# Reshaping a minibinder against a cupredoxin domain-containing protein

A histidine on a β-strand is the only aromatic residue in this site on the target, a cupredoxin domain-containing protein. Around it lie valines, small polar residues, a lysine and an arginine. All complexes here are modelled, and every effect on binding is computed from them rather than measured.

Target sequence: MLLRASAAAVAAVTVAGCGGVATAKTAPAPHGEVVQVVLADFSITPARAVSKTGAFTFAIDNRGRSPHNLTVEDQSGKLVVHTADLKPGQSTAVSVRLPAGSYSTFCSLPGHASLGMKGTLAVGDSGP

Starting binder, 67 residues: QDYMAYFAPFRSKINFVIVEDGRVYVYLRDERAARELARRYGALAIREEEILGPPYYVAEFPEDIAQ

The binder's first strand pairs with the target, its N15, V17 and V19 making backbone hydrogen bonds to target A84, H82 and V80, respectively. Binder Y3 and M4 rest against target L79 and H82, while binder E20 and E63 form salt bridges with target R97 and K78. Each step makes one change to the running best, initially this binder.

## Step 1: I18K

Problem: Lysine replaces isoleucine in the binder's first strand. How does the design fare?

Solution: It ranks better and becomes the running best. I18 lies against target V94 and V96. In a shifted pose, K18 still touches V96 and hydrogen-bonds to the backbone of target S95. Lysine plausibly suits this spot because its long carbon chain can cross a nonpolar surface and deliver a donor to the backbone.

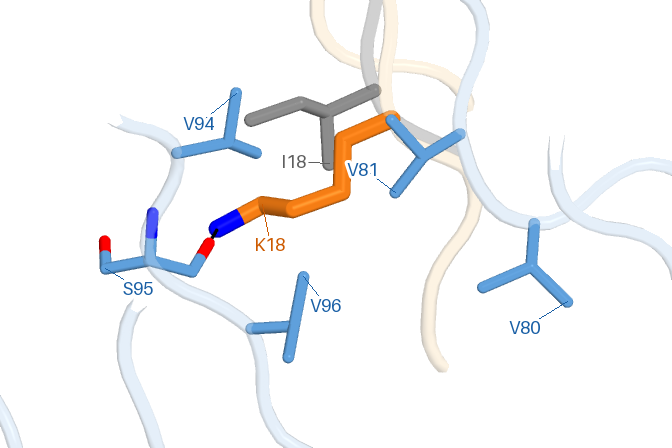
I18K, with the old side chain gray, the new one orange, and target V80, V81, V94, S95 and V96 blue. Each close-up shows one of several predicted models, with close polar atoms joined by dashes; the text goes by what most predictions agree on, which may be fewer bonds.

## Step 2: V17A

Problem: What follows when the neighboring valine shrinks to alanine?

Solution: Predicted affinity falls sharply. A17 keeps the backbone hydrogen bond to target H82 but loses valine's packing against that residue, and binder K18 slips off target V96. Strand pairing alone seems insufficient here.

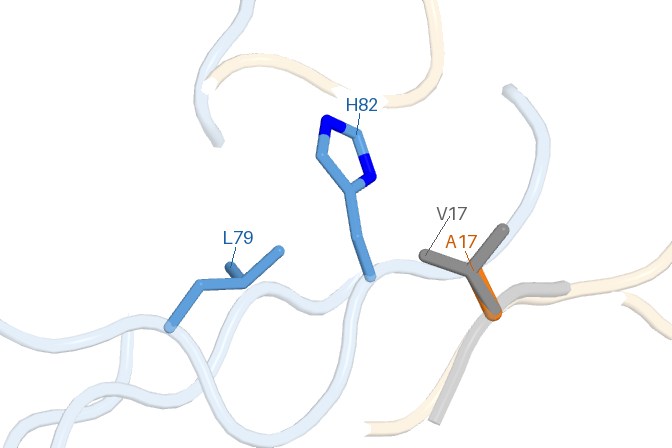
V17A beside target L79 and H82.

## Step 3: I46Q

Problem: An isoleucine in the binder's third strand becomes polar glutamine. Does the ranking move?

Solution: It stays about level, and I46 is retained. Neither side chain touches the target consistently, which probably explains the indifference.

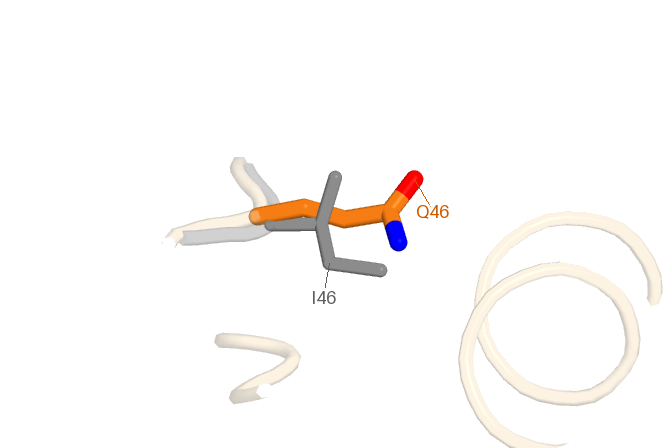
I46Q, with the old binder laid onto the new pose and no target residue near enough to draw.

## Step 4: V17H

Problem: How does the binder's first strand take histidine in place of valine?

Solution: The design ranks far worse. V17 pairs with and leans on target H82, whereas the variant has no reliable pose from which to read contacts. A bulkier, more polar ring may fit poorly where compact, strand-favoring valine sits.

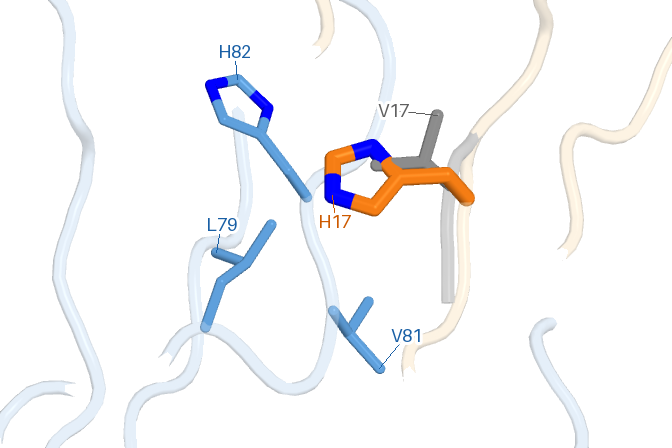
V17H laid onto the earlier design's pose, with target L79, V81 and H82.

## Step 5: E49Y

Problem: A glutamate in the binder's third strand becomes tyrosine. What is the effect?

Solution: The variant is predicted to bind much more weakly. E49 hydrogen-bonds to target S95, but Y49 bonds to the backbone of target A8 instead, and the pose moves. Binder V17, K18 and I51 lose their packing against target H82, V96 and A93, respectively. A new contact between K18 and target V94 apparently cannot compensate.

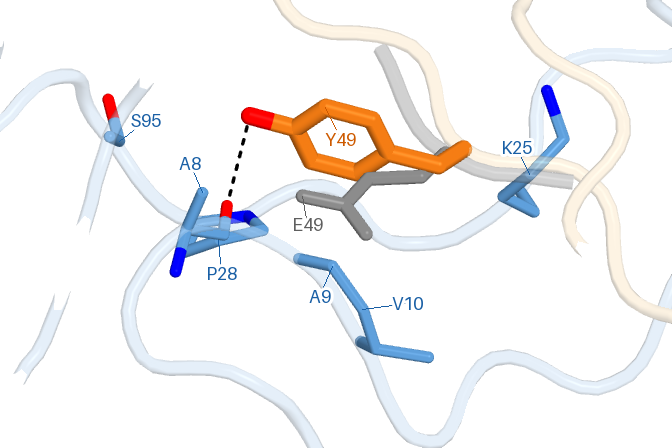
E49Y, with the old binder laid onto the new pose, near target A8, A9, V10, K25, P28 and S95.

## Step 6: D21Q

Problem: What happens when an aspartate in a binder loop becomes neutral glutamine?

Solution: Predicted affinity falls steeply. D21 forms a salt bridge with target R97, while Q21 finds no lasting partner. The binder shifts, and its K18 leaves target V96. The charge pair likely anchors this end of the binder's first strand.

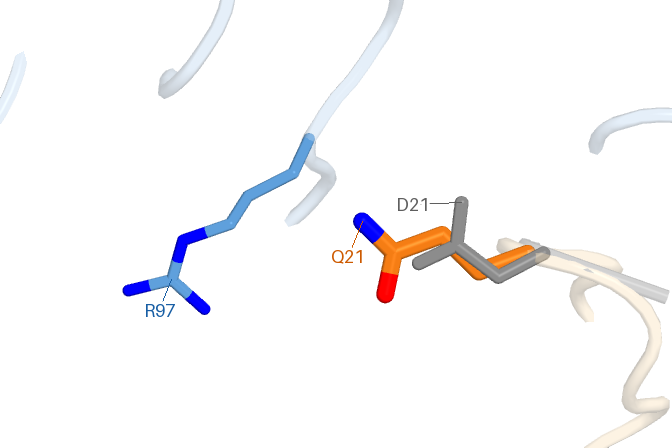
D21Q beside target R97.

## Step 7: E31Q

Problem: Glutamate becomes glutamine in the binder's second helix. How does this compare with the running best?

Solution: The two rank about the same, so E31 stays. Neither residue holds a contact with the target, suggesting that this charge contributes little to the interface.

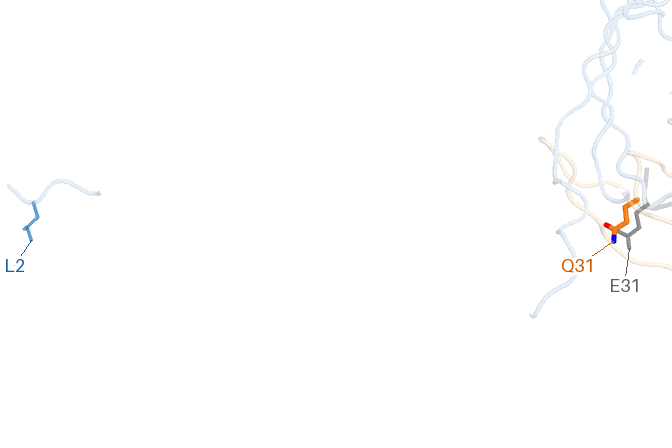
E31Q with target L2.

## Step 8: K18L

Problem: Leucine takes the place of lysine in the binder's first strand. Where does the design rank?

Solution: It ranks far worse. L18 settles against target V81, giving up lysine's hydrogen bond to the S95 backbone and its contact with V96. Binder V17 also stops packing against target H82. With isoleucine and leucine both trailing lysine, this position appears to need more than a hydrophobic side chain.

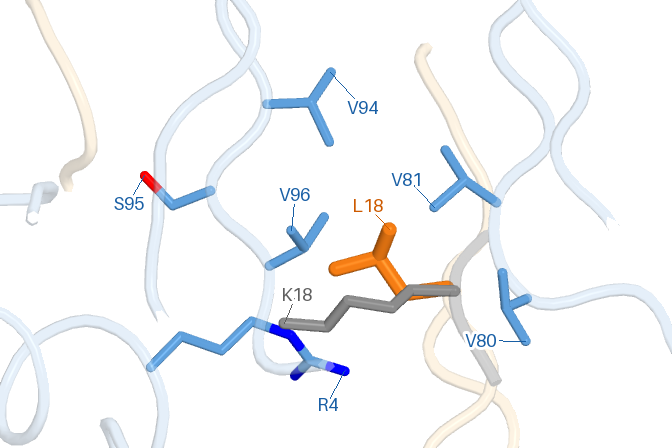
K18L among target R4, V80, V81, V94, S95 and V96.

## Step 9: E49D

Problem: Aspartate keeps the charge at this third-strand position but is one carbon shorter. What is the result?

Solution: Binding is predicted to be weaker. D49 lacks glutamate's hydrogen bond to target S95 and makes no other stable contact. As with E49Y, packing against target H82, V96 and A93 is lost while binder K18 picks up target V94. Charge without reach seems inadequate.

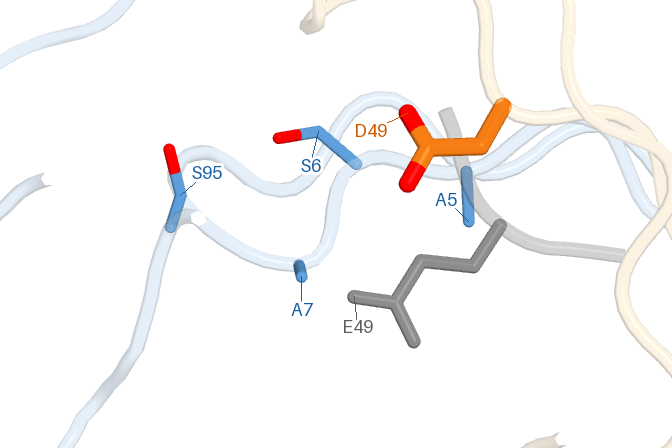
E49D with target A5, S6, A7 and S95.

## Step 10: E48I

Problem: How does the binder respond when the adjacent glutamate becomes nonpolar isoleucine?

Solution: Its predicted affinity falls. Neither E48 nor I48 engages the target steadily, yet the pose changes and binder I51 parts from target S95. The effect is probably indirect.

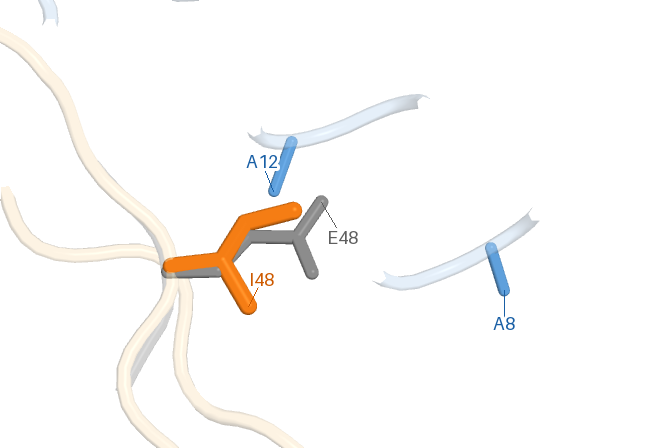
E48I, with the old binder laid onto the new pose, near target A8 and A12.

## Step 11: V19Y

Problem: A valine in the binder's first strand grows into tyrosine. What does this do?

Solution: The design ranks far worse. Y19 keeps the backbone bond to target V80, lies against V80 and K78, and hydrogen-bonds to K78. However, valine's contact with target L79 disappears, as does binder V17's packing against target H82. The large ring may disturb the strand's close fit at a cost its new contacts cannot repay.

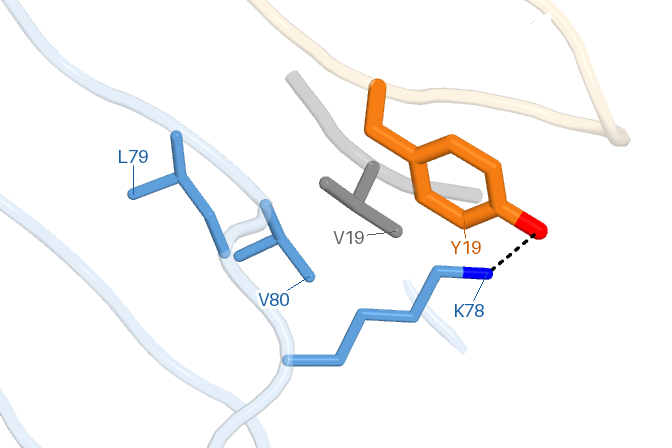
V19Y beside target K78, L79 and V80.

## Step 12: E48M

Problem: What comes of placing flexible methionine at position 48 in the binder's third strand?

Solution: The variant is predicted to bind more weakly. The pose shifts, but neither residue has a persistent target partner, so contacts do not explain the loss. Both nonpolar replacements fall behind, hinting that glutamate's charge or polarity matters.

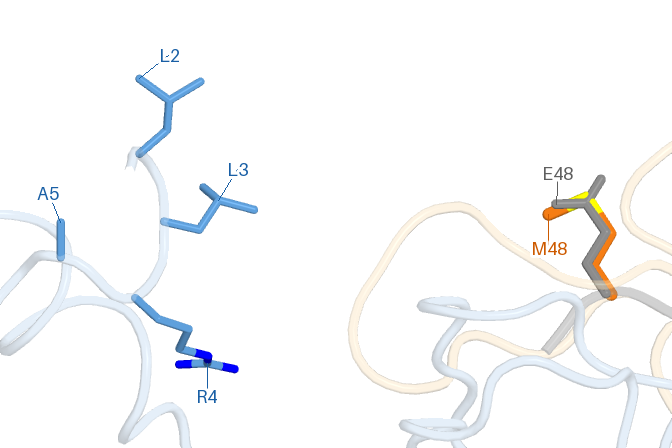
E48M with target L2, L3, R4 and A5.

## Step 13: E49S

Problem: Small, polar serine replaces glutamate in the same binder strand. How does it fare?

Solution: It ranks worse. The hydrogen bond to target S95 goes unreplaced, the pose moves, and binder K18 and I51 lose touch with target V96 and A93. All three replacements for E49 miss S95, which suggests that glutamate offers a suitable length and hydrogen-bonding tip together.

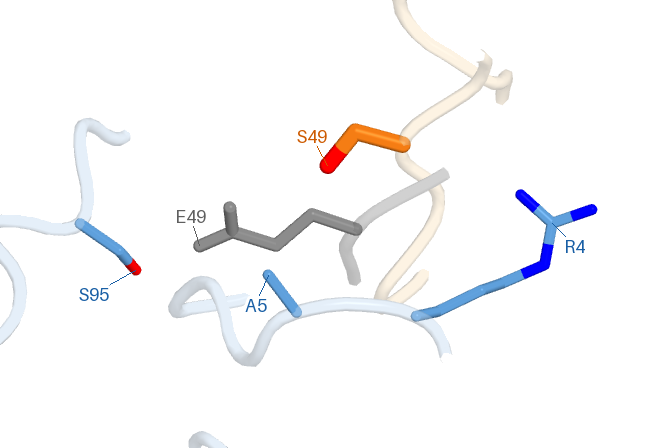
E49S with target R4, A5 and S95.

## Step 14: P54V

Problem: Proline becomes valine in the binder's fourth strand. What happens to predicted affinity?

Solution: It rises, and I18K+P54V becomes the running best. Neither residue makes steady contact with the target, and binder K18 even loses its packing against target V96, so contacts do not account for the gain. Valine may stabilize the strand, since it has the backbone NH that proline lacks and favors extended conformations.

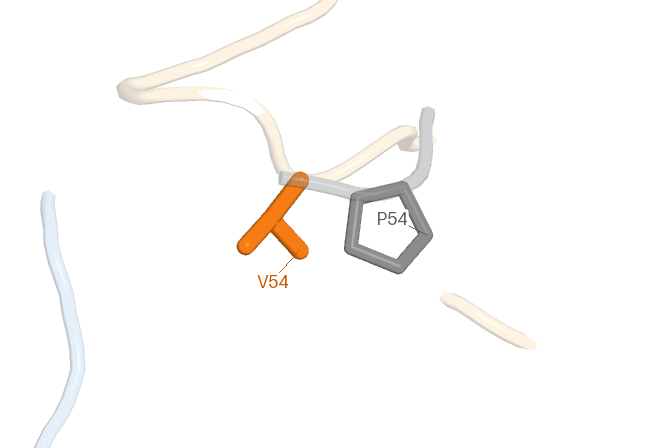
P54V, with no target residue near enough to draw.

## Step 15: K18R

Problem: How does arginine compare with lysine in the binder's first strand?

Solution: Predicted affinity is essentially unchanged, and K18 stays. In place of lysine's bond to the target S95 backbone, R18 only grazes target V80, V81, S95 and V96. Binder E20 also loses its hydrogen bond to the backbone of target R97. A long, positive side chain may therefore matter more here than one particular bond.

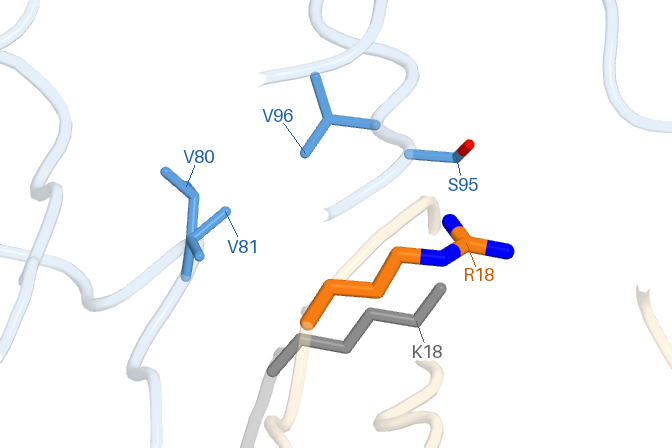
K18R among target V80, V81, S95 and V96.

## Step 16: F16Q

Problem: Glutamine replaces phenylalanine in the binder's first strand. What is the outcome?

Solution: The design ranks about the same, and the change is not carried forward. F16 covers target T83 and V94, while Q16 keeps V94 and hydrogen-bonds to the backbone of target A93. Binder N15 gains a bond to target T92, and binder K18 regains target V96. Meanwhile, binder V17 loses its packing against target H82, and binder E49 and I51 let go of target S95. Gains and losses appear to cancel.

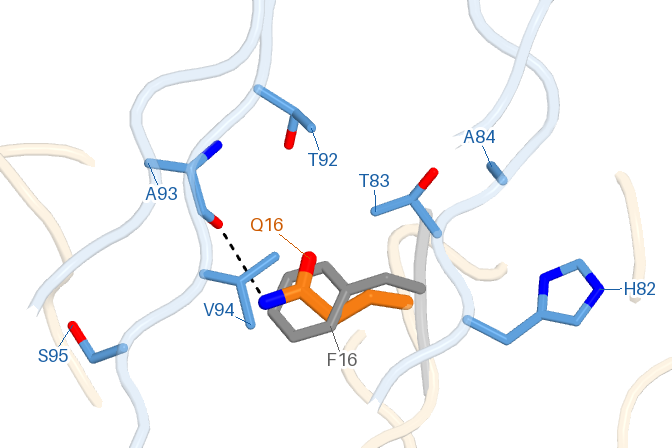
F16Q among target H82, T83, A84, T92, A93, V94 and S95.

## The resulting design: I18K+P54V

The best design overall is I18K+P54V, which ranks far better than the starting binder and has a confidently predicted interface.

Final sequence: QDYMAYFAPFRSKINFVKVEDGRVYVYLRDERAARELARRYGALAIREEEILGVPYYVAEFPEDIAQ

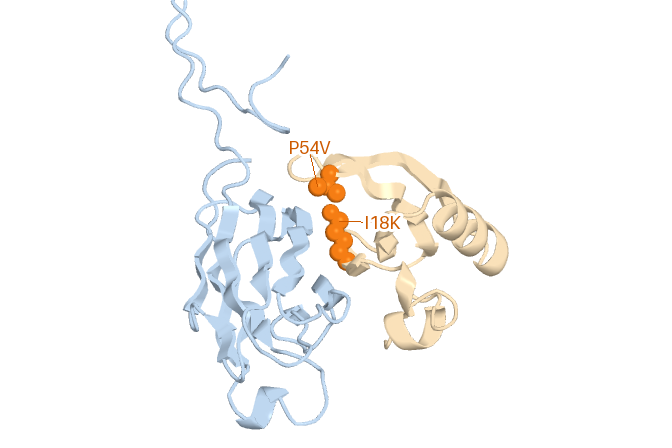
The whole final complex, with the target pale blue, the binder pale orange and the side chains changed by I18K+P54V as orange spheres.

## What this target wants from a binder

The predictions favor a binder strand that pairs with target V80, H82 and A84, with compact valines at binder positions 17 and 19 resting against target H82 and L79. Between them, position 18 does best with a long, positive side chain, either lysine or arginine. Position 16 accepts phenylalanine or glutamine against target V94.

Around that strand, the models favor binder D21 opposite target R97 and binder E49 reaching target S95. Binder E63 pairs with target K78, and binder I51 and L52 cover target A93, though no step tests them. Away from direct contact, valine is preferred to proline at binder position 54, while glutamine at 31 or 46 makes little difference.

The predictions argue against shrinking binder V17, putting a bulky ring at 17 or 19, using a purely hydrophobic residue at 18 or 48, neutralizing D21, or trading E49 for a shorter or aromatic side chain.